The starting design is a 90-residue minibinder that lays two helices and their connecting loop against a class I SAM-dependent methyltransferase from Treponema pedis, or possibly one domain of it. Every structure and binding outcome here comes from computation, with nothing measured.

Target sequence: MYDIIAKNYSEIFPVDNGFSESIYKYYQEKNIKPQNIRILDVGCAVGDLSLKLSGYGFNIVGIDLSESMLAIAKSKICGQSNLKFEKLNMLDIQKLGKFDIVICFGNTVSHLKNEKEIEDFFIAVYNILNADGIFY

Starting design: GEEELEELEERIFETAERQFELFLLYARTGLENGIMDESDIRVHFEPAMEIYYLEYGGDPDLKEAVEEYMEEFEEEFEEFLEEVREEREQ

This is the structural model for those sequences.
């Protein structure tokens, strides 16, 4: 009992682990191959979520403003061509082309200065999403 | 233990509520700027709910709570759309 709970605890309850797998399952049920899906990780920090998503075969762009966080994130790339990290202001994401998913966990939005910047960000997100794209 | 599981469950649901609130703000922005209509918002909402269910709804310890939260999110979503509709009629 305890060993099963402890194993499931580390696999199930860190939200990052379950989230990437659920995205994979979502597209798998629709017979869409991950290599046809492009994902933007806004505020990627040290790149843990982006790395997990790239492991499923998704094409990932992770962005952050922190040079030190990005240095750590880039150090985790082991030759895979489907993962990259860039220093980019979230208000400038239209420079990156189109995406099928844009991920922005709540703390990242708090870095915007005012309601106008938040609106500008959301409009930019809408404009870079492909048809039926997901903002999560 | 059980206390650690309850704390993790609480963080999971708080995270879901936070992302749902962020989605509603995104939806309001799209509606108010005339770039989305209600059918567009529903198309964006349904996949997010499906992903949430895939993440947690398969766990037998969480399934009932997740389904109750999904119903609450769906009700809040419909109330949100009605609120925005009423504001636009004024």
């Amino acid at each position: 009992m305890y060993d099963i709970i402890a194993k499931n605890y580390s696999e199930i309850f860190p939200v990052d682990n379950g989230f990437s797998e659920s995205i994979y399952k979502y597209y798998q049920e629709k017979n869409i191959k991950p290599q046809n899906i492009r994902i933007l990780d806004v505020g990627c920090a040290v790149g843990d979520l982006s790395l997990k998503l790239s492991g499923y075969g998704f094409n990932i762009v992770g962005i952050d403003l922190s040079e030190s966080m990005l240095a750590i994130a880039k150090s985790k790339i082991c030759g895979q061509s489907n993962l990259k990290f860039e220093k980019l202001n979230m208000l400038d994401i239209q420079k990156l082309g189109k995406f099928d998913i844009v991920i922005c966990f709540g703390n990242t939005v708090s870095h915007l200065k005012n309601e106008k910047e938040i609106e500008d960000f959301f409009i930019a997100v809408y404009n870079i999403l492909n048809a039926d794209g997901i903002f999560y | 233990g059980e206390e650690e599981l309850e704390e993790l469950e609480e963080r999971i649901f708080e995270t879901a509520e936070r992302q749902f609130e962020l989605f509603l703000l995104y939806a309001r922005t799209g509606l108010e700027n005339g770039i989305m209509d209600e059918s567009d918002i529903r198309v964006h909402f349904e996949p997010a709910m499906e992903i949430y269910y895939l993440e947690y709804g398969g766990d037998p310890d969480l399934k009932e709570a997740v389904e109750e939260y999904m119903e609450e999110f769906e009700e809040e979503f419909e109330e949100f759309l009605e609120e925005v509709r009423e504001e636009r009629e004024q």

On binder helix 1, L8 and I12 touch target F13, Q19 hydrogen-bonds to the target backbone at C104 and G106, and L22, L25, Y26 and T29 gather around target F122. The loop's I35 and M36 rest against target Y126. Helix 2 runs along the target helix spanning G18 to K30 and the strand from I134 to Y136. Both chains have a Y26.

## Variant 1

Problem: What do V43R and E55W, both in helix 2, do to the starting design?

Solution: The variant is expected to be a stronger binder, and both mutations carry forward. R43, like the valine, only grazes target D132. W55 keeps the glutamate's contacts with target G18 and F19 but loses its hydrogen bond to the F19 backbone. The broad ring may cover this nonpolar patch better, though neither mutation is tested alone.

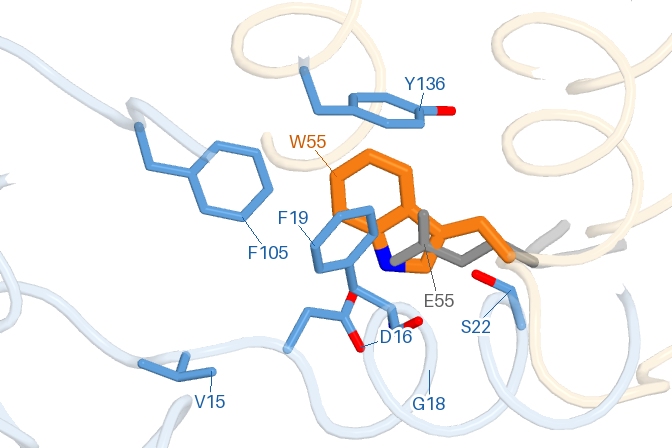
E55W beside target G18 and F19, with the old side chain gray, the new one orange and target residues blue. These views use one predicted model apiece and draw its polar contacts as dashes; some don't hold up in repeat predictions, and the text doesn't count them.

## Variant 2

Problem: How does L54M in helix 2 compare with the best design so far?

Solution: Expect a weaker binder. Methionine keeps leucine's contacts with target S22, K25 and Y26 and reaches E29, but binder E50 loses its salt bridge to target K30. That loss, or the cost of ordering a more flexible chain, may be responsible. L54 stays.

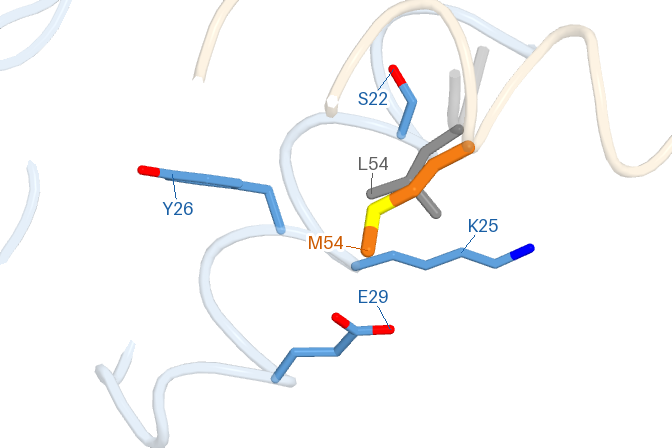
L54M beside target S22, K25, Y26 and E29.

## Variant 3

Problem: What follows from pairing R43P with A48V in helix 2?

Solution: Predicted binding is about the same, and neither is kept. Proline gives up a marginal contact with target D132, while valine lies against target Y136 as alanine does. Binder N33 and W55 gain contacts with target I123 and F105, respectively, without evident net benefit.

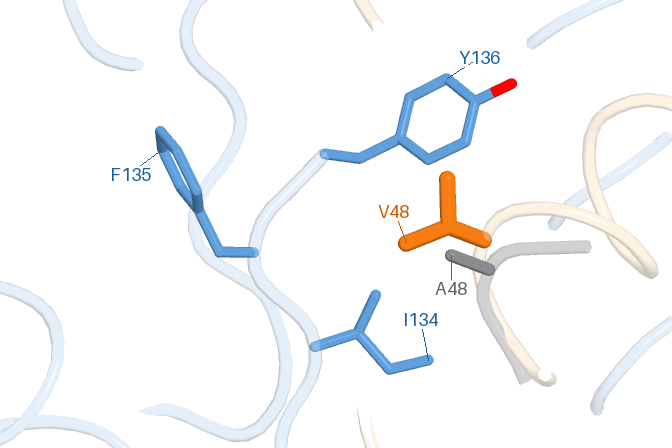
A48V beside target I134, F135 and Y136.

## Variant 4

Problem: What is the effect of I51E, midway along helix 2?

Solution: This is expected to be a far weaker binder, so I51 stays. Isoleucine sits among target F19, I23, Y26 and Y136, where burying a charged carboxylate would probably be costly. The variant cannot be placed reliably on the target, leaving its contacts unknown.

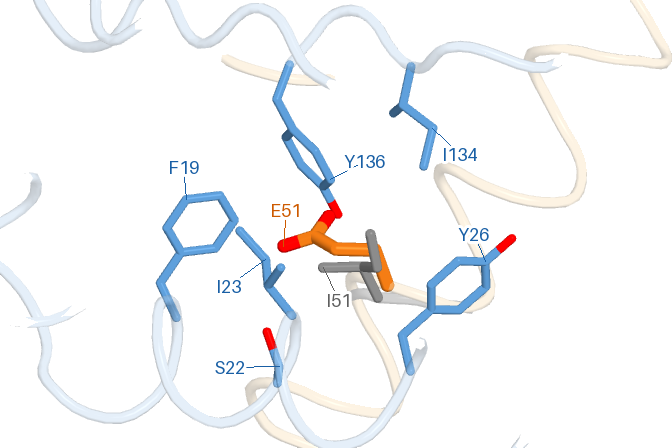
I51E, laid onto the earlier design's pose, among target F19, I23, Y26 and Y136.

## Variant 5

Problem: How does the design fare with I35A in the loop and L54K in helix 2?

Solution: The pair is expected to make a weaker binder and is dropped. A35 retains the packing and backbone hydrogen bond with target Y126, though binder Y26 loses contact with that ring. K54 keeps leucine's partners and adds a salt bridge to target E29. The new charge pair may not repay the reduced hydrophobic bulk at the two sites.

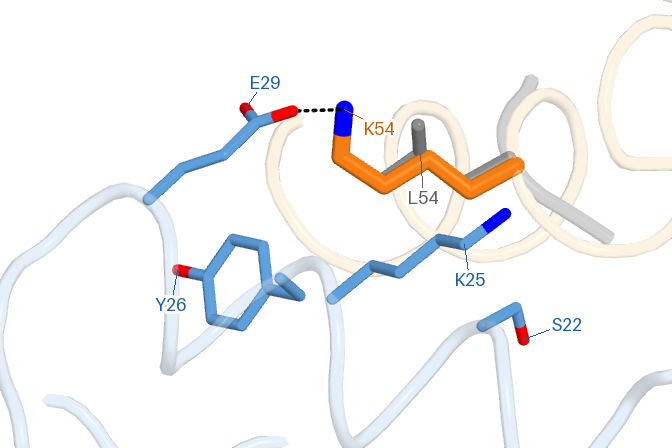
L54K beside target S22, K25, Y26 and E29.

## Variant 6

Problem: What does H44Q do in helix 2?

Solution: It yields what is expected to be a stronger binder, now the best design so far. Histidine's hydrogen bond to the backbone of target G133 gives way to simple packing, and binder E32 no longer sits near the like-charged target E119. Reduced repulsion may help, but the local contacts do not explain the gain.

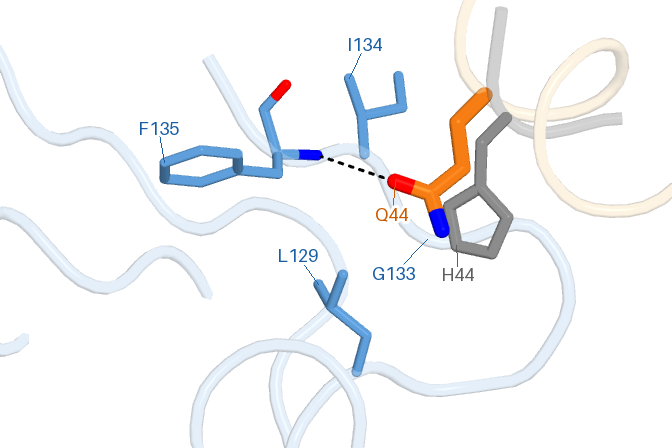
H44Q beside target G133, I134 and F135.

## Variant 7

Problem: What happens when L22F in helix 1 accompanies I35K in the loop?

Solution: A weaker binder is expected, and both are discarded. F22 adds target C104 and F121 to leucine's partners V109, F122 and F135. K35 holds on to target Y126 but loses I123. Either crowding by the ring or poorer loop packing could account for the result.

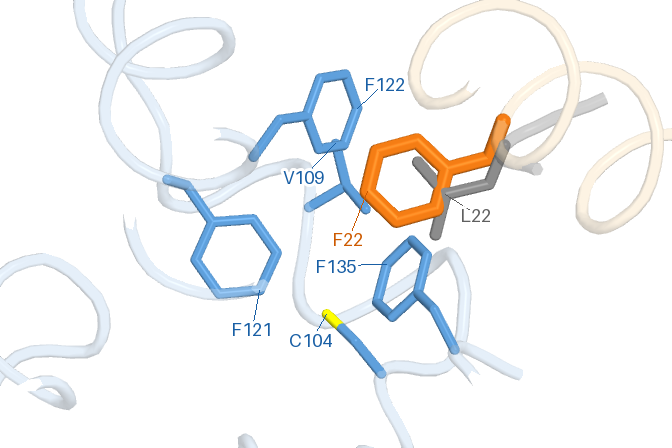
L22F among target C104, V109, F121, F122 and F135.

## Variant 8

Problem: How does W55Y, an exchange of aromatic rings in helix 2, turn out?

Solution: The variant is expected to be a much weaker binder, so W55 remains. In the best design so far, tryptophan touches target V15, G18 and F19 and hydrogen-bonds to the N17 backbone. Tyrosine trades V15 and N17 for target P14 and D16, hydrogen-bonding to D16 and, through its backbone, to S22. The rearrangement does not readily explain so large a drop.

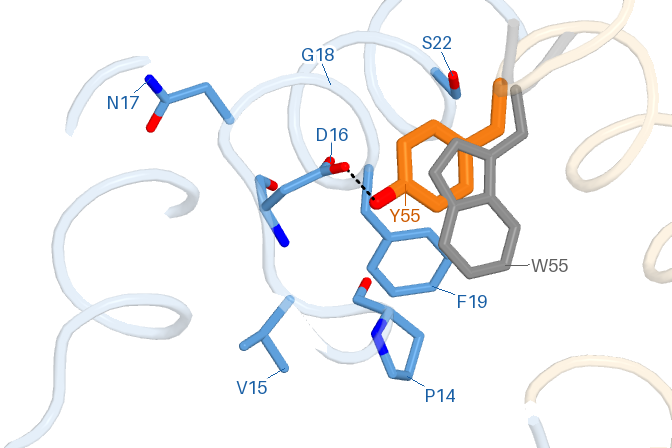
W55Y beside target P14 through F19 and S22.

## Variant 9

Problem: What does L22F do by itself in helix 1?

Solution: Alone, it is expected to give a weaker binder. The ring keeps leucine's contacts with target V109, F122 and F135 and adds C104. Extra contact need not mean better fit, and this hydrophobic site seems to prefer the smaller leucine, which is retained.

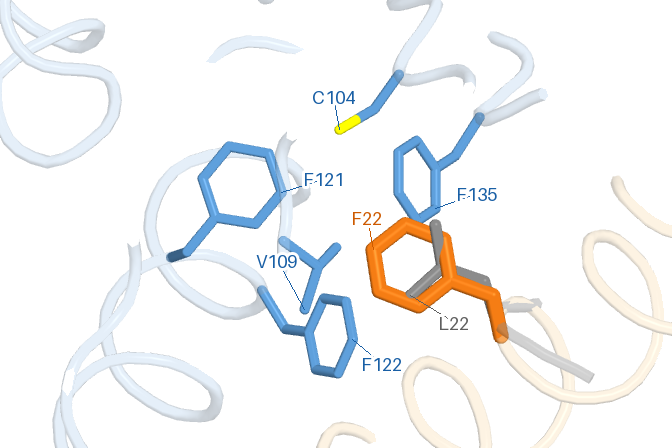
L22F beside target C104, V109, F122 and F135.

## Variant 10

Problem: What comes of the loop mutations I35V and M36L?

Solution: Together they are expected to produce a weaker binder, and neither carries forward. Both positions still touch target Y126, but the shorter valine no longer reaches target I123, which binder N33 now contacts. The loop may be sensitive to side-chain shape even when it stays hydrophobic.

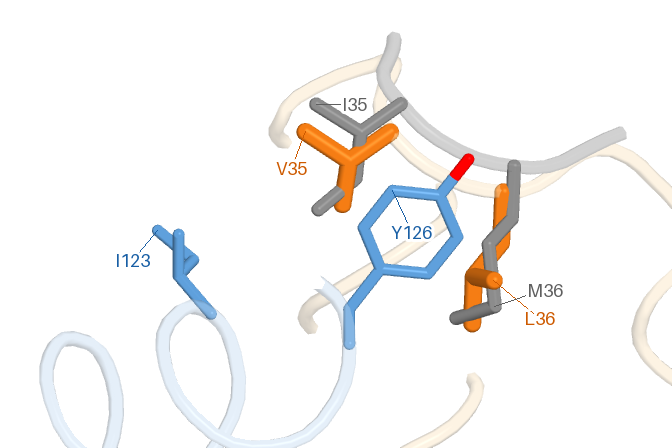
I35V and M36L beside target I123 and Y126.

## Variant 11

Problem: What is the combined effect of Y26F and N33K in helix 1 with P47A and W55Q in helix 2?

Solution: The result is expected to be a stronger binder, and all four join the best design so far. F26 keeps tyrosine's contacts with target F122, V125, Y126 and F135, and its backbone hydrogen-bonds to Y126. Whereas N33 only brushes target I123, K33 forms a salt bridge with target E119. A47 preserves proline's contacts with target Y26 and I134, and alanine generally suits a helix better. Q55 still touches target G18 and F19 but gives up V15 and N17.

Elsewhere, binder R43 gains hydrogen bonds to the target backbone at D132 and G133. Binder T29 loses target E119, and I35 loses target I123 and its hydrogen bond to Y126. No single mutation can be credited.

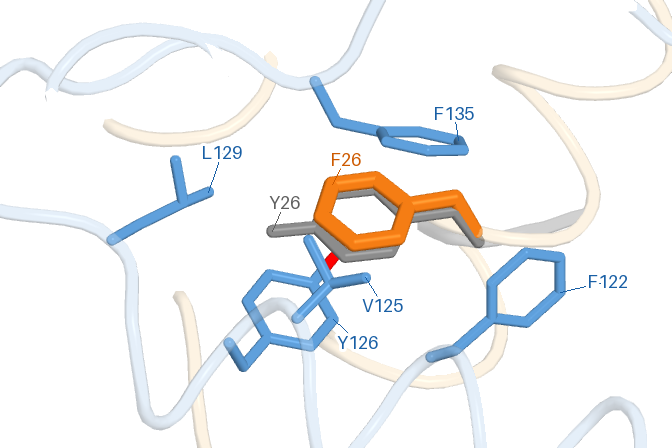
Binder Y26F among target F122, V125, Y126 and F135.

## Variant 12

Problem: How does the loop mutation M36L fare alone?

Solution: It is expected to be a comparable binder, and M36 stays. Leucine rests against target Y126 just as methionine does. This points toward I35V as the liability in variant 10, although the surrounding design has since changed.

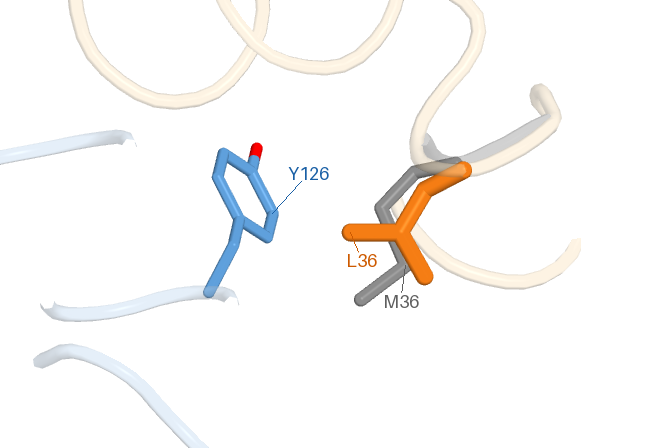
M36L beside target Y126.

## Variant 13

Problem: What results from F26M in helix 1, I35L in the loop, and R43H and Q44A in helix 2?

Solution: A far weaker binder is expected, and all four are dropped. M26 keeps phenylalanine's partners, and L35 adds target I123. H43 and A44, however, make no lasting contact, forfeiting R43's salt bridge to target D132, its hydrogen bonds to the D132 and G133 backbone, and the bond Q44 now makes to the F135 backbone. Losing this polar network is a plausible cause, though removing the aromatic ring may also matter.

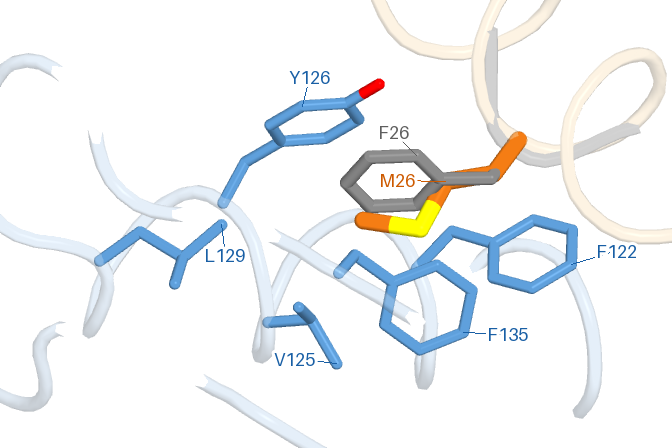
F26M among target F122, V125, Y126 and F135.

## Variant 14

Problem: What do two new charges do, T15E in helix 1 and A48K in helix 2?

Solution: Expected binding hardly moves, and neither is adopted. T15 skims target F13, whereas E15 touches V15. K48 keeps target Y136, adds I134 and hydrogen-bonds to the F135 backbone. These gains may be offset as binder Q19 loses its bond to target C104 and I51 loses target F19.

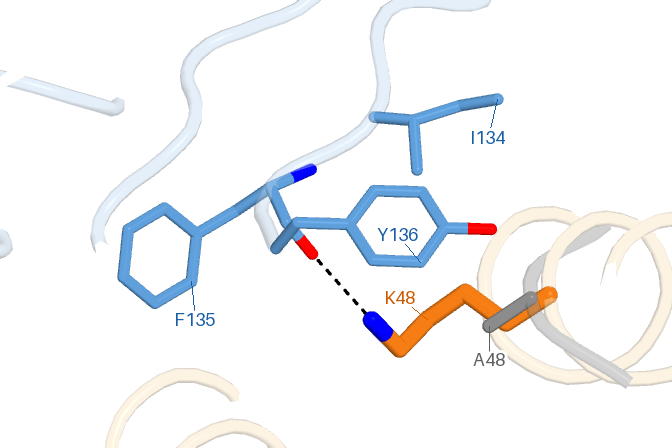
A48K beside target I134, F135 and Y136.

## Variant 15

Problem: What is the effect of R18A in helix 1?

Solution: The variant is expected to be a similarly strong binder. Neither side chain holds a consistent contact with the target, which probably explains the indifference. R18 remains.

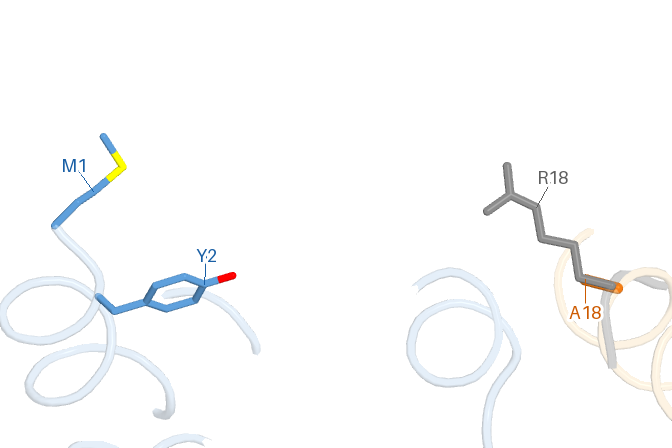
R18A with target M1 and Y2.

## Variant 16

Problem: How do the neighboring helix 2 mutations Q55N and Y56W fare?

Solution: Neither a stronger nor a weaker binder is expected, so the pair is left behind. N55 keeps target G18 but replaces packing against F19 with a hydrogen bond to its backbone. W56 reaches target P14, whereas tyrosine has no regular partner. These changes may be minor or may cancel.

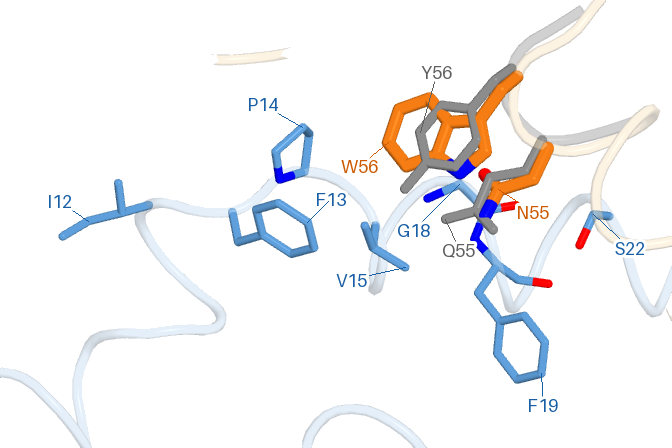
Q55N and Y56W beside target P14, G18 and F19.

## Variant 17

Problem: What happens with L22Y in helix 1 and A47L in helix 2?

Solution: This combination is expected to be a much weaker binder and is rejected. Y22 retains target V109 but loses F122 and F135, while L47 keeps alanine's partners. Binder Q19 loses its hydrogen bond to target C104, as does R43 to D132 and G133. A bulky, polar-tipped ring probably fits poorly at position 22, consistent with L22F, though A47L may contribute.

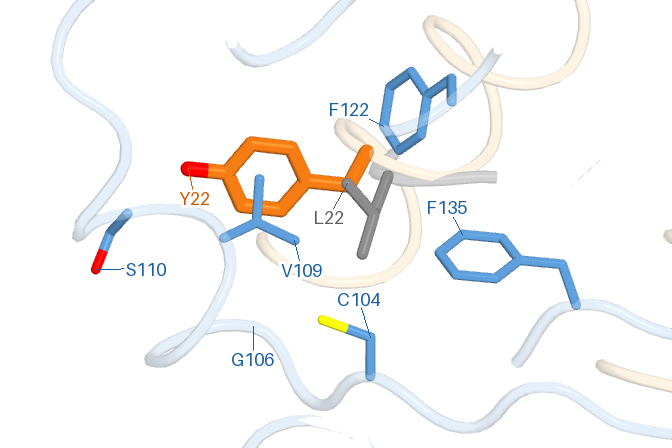
L22Y with target C104, V109, F122 and F135.

## Variant 18

Problem: What does T29N do in helix 1?

Solution: Predicted strength is essentially unchanged, and T29 stays. Asparagine touches target F122 as threonine does, suggesting that either small polar residue serves. Added contacts elsewhere, including binder L8 with target F13, bring no evident gain.

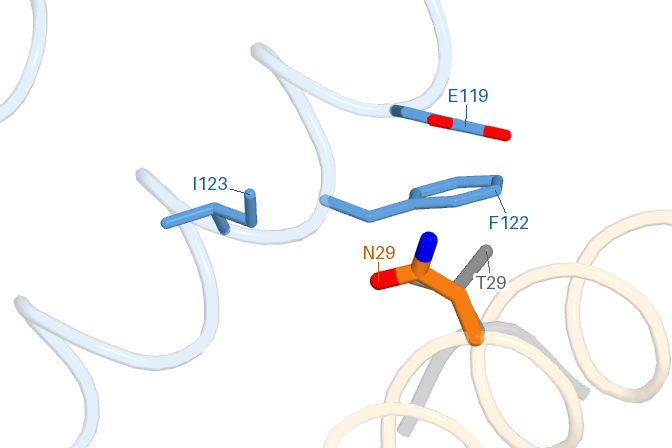
T29N beside target E119, F122 and I123.

## Variant 19

Problem: How does T15E in helix 1 behave on its own?

Solution: It is expected to be an equivalent binder and is not kept. Threonine's glancing contact with target F13 disappears and glutamate finds no stable partner, so this position appears peripheral.

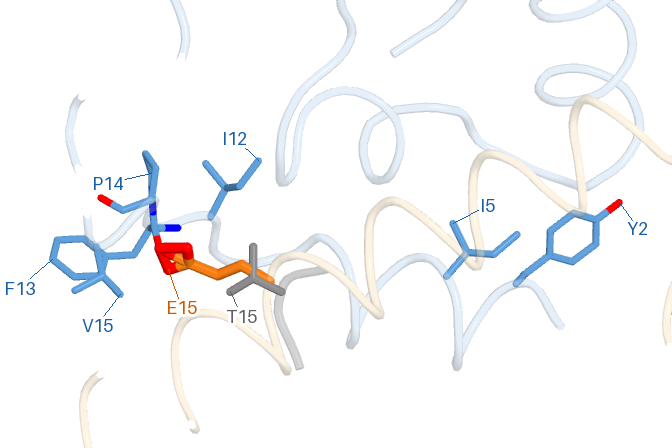
T15E with target F13, P14 and V15.

## What the predictions favor

The best design overall is variant 11, expected to be a far stronger binder than the start. It carries Y26F, N33K, V43R, H44Q, P47A and E55Q.

Final design: GEEELEELEERIFETAERQFELFLLFARTGLEKGIMDESDIRRQFEAAMEIYYLQYGGDPDLKEAVEEYMEEFEEEFEEFLEEVREEREQ

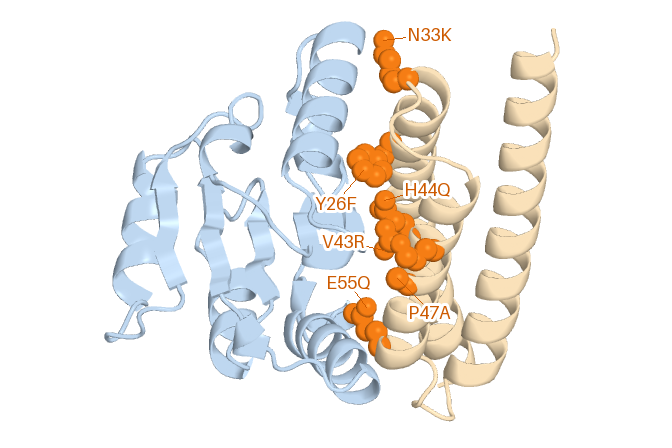
The whole final complex, with the target pale blue, the binder pale orange and side chains that differ from the start as orange spheres.

The predictions favor a closely fitted hydrophobic center: binder leucine at 22 against target V109, F122 and F135, and isoleucine at 51 among target F19, I23, Y26 and Y136. The best design supports these with F26, I35 and L54, although positions 26 and 35 are never tested alone.

Around that center, they favor polar side chains that reach the target's backbone or acidic residues. Binder Q19 and Q44 bond to backbone, while R43 and K33 pair with target D132 and E119. Of these, only Q44 has an individually isolated benefit. Binder positions 15, 18, 29 and 36 tolerate the mutations tried.

The predictions argue against aromatic rings at binder position 22, glutamate at 51, methionine at 54, and probably the loss of the polar contacts at 43 and 44. Position 55 follows no simple rule: tryptophan and glutamine both appear in improved designs, yet tyrosine is strongly disfavored.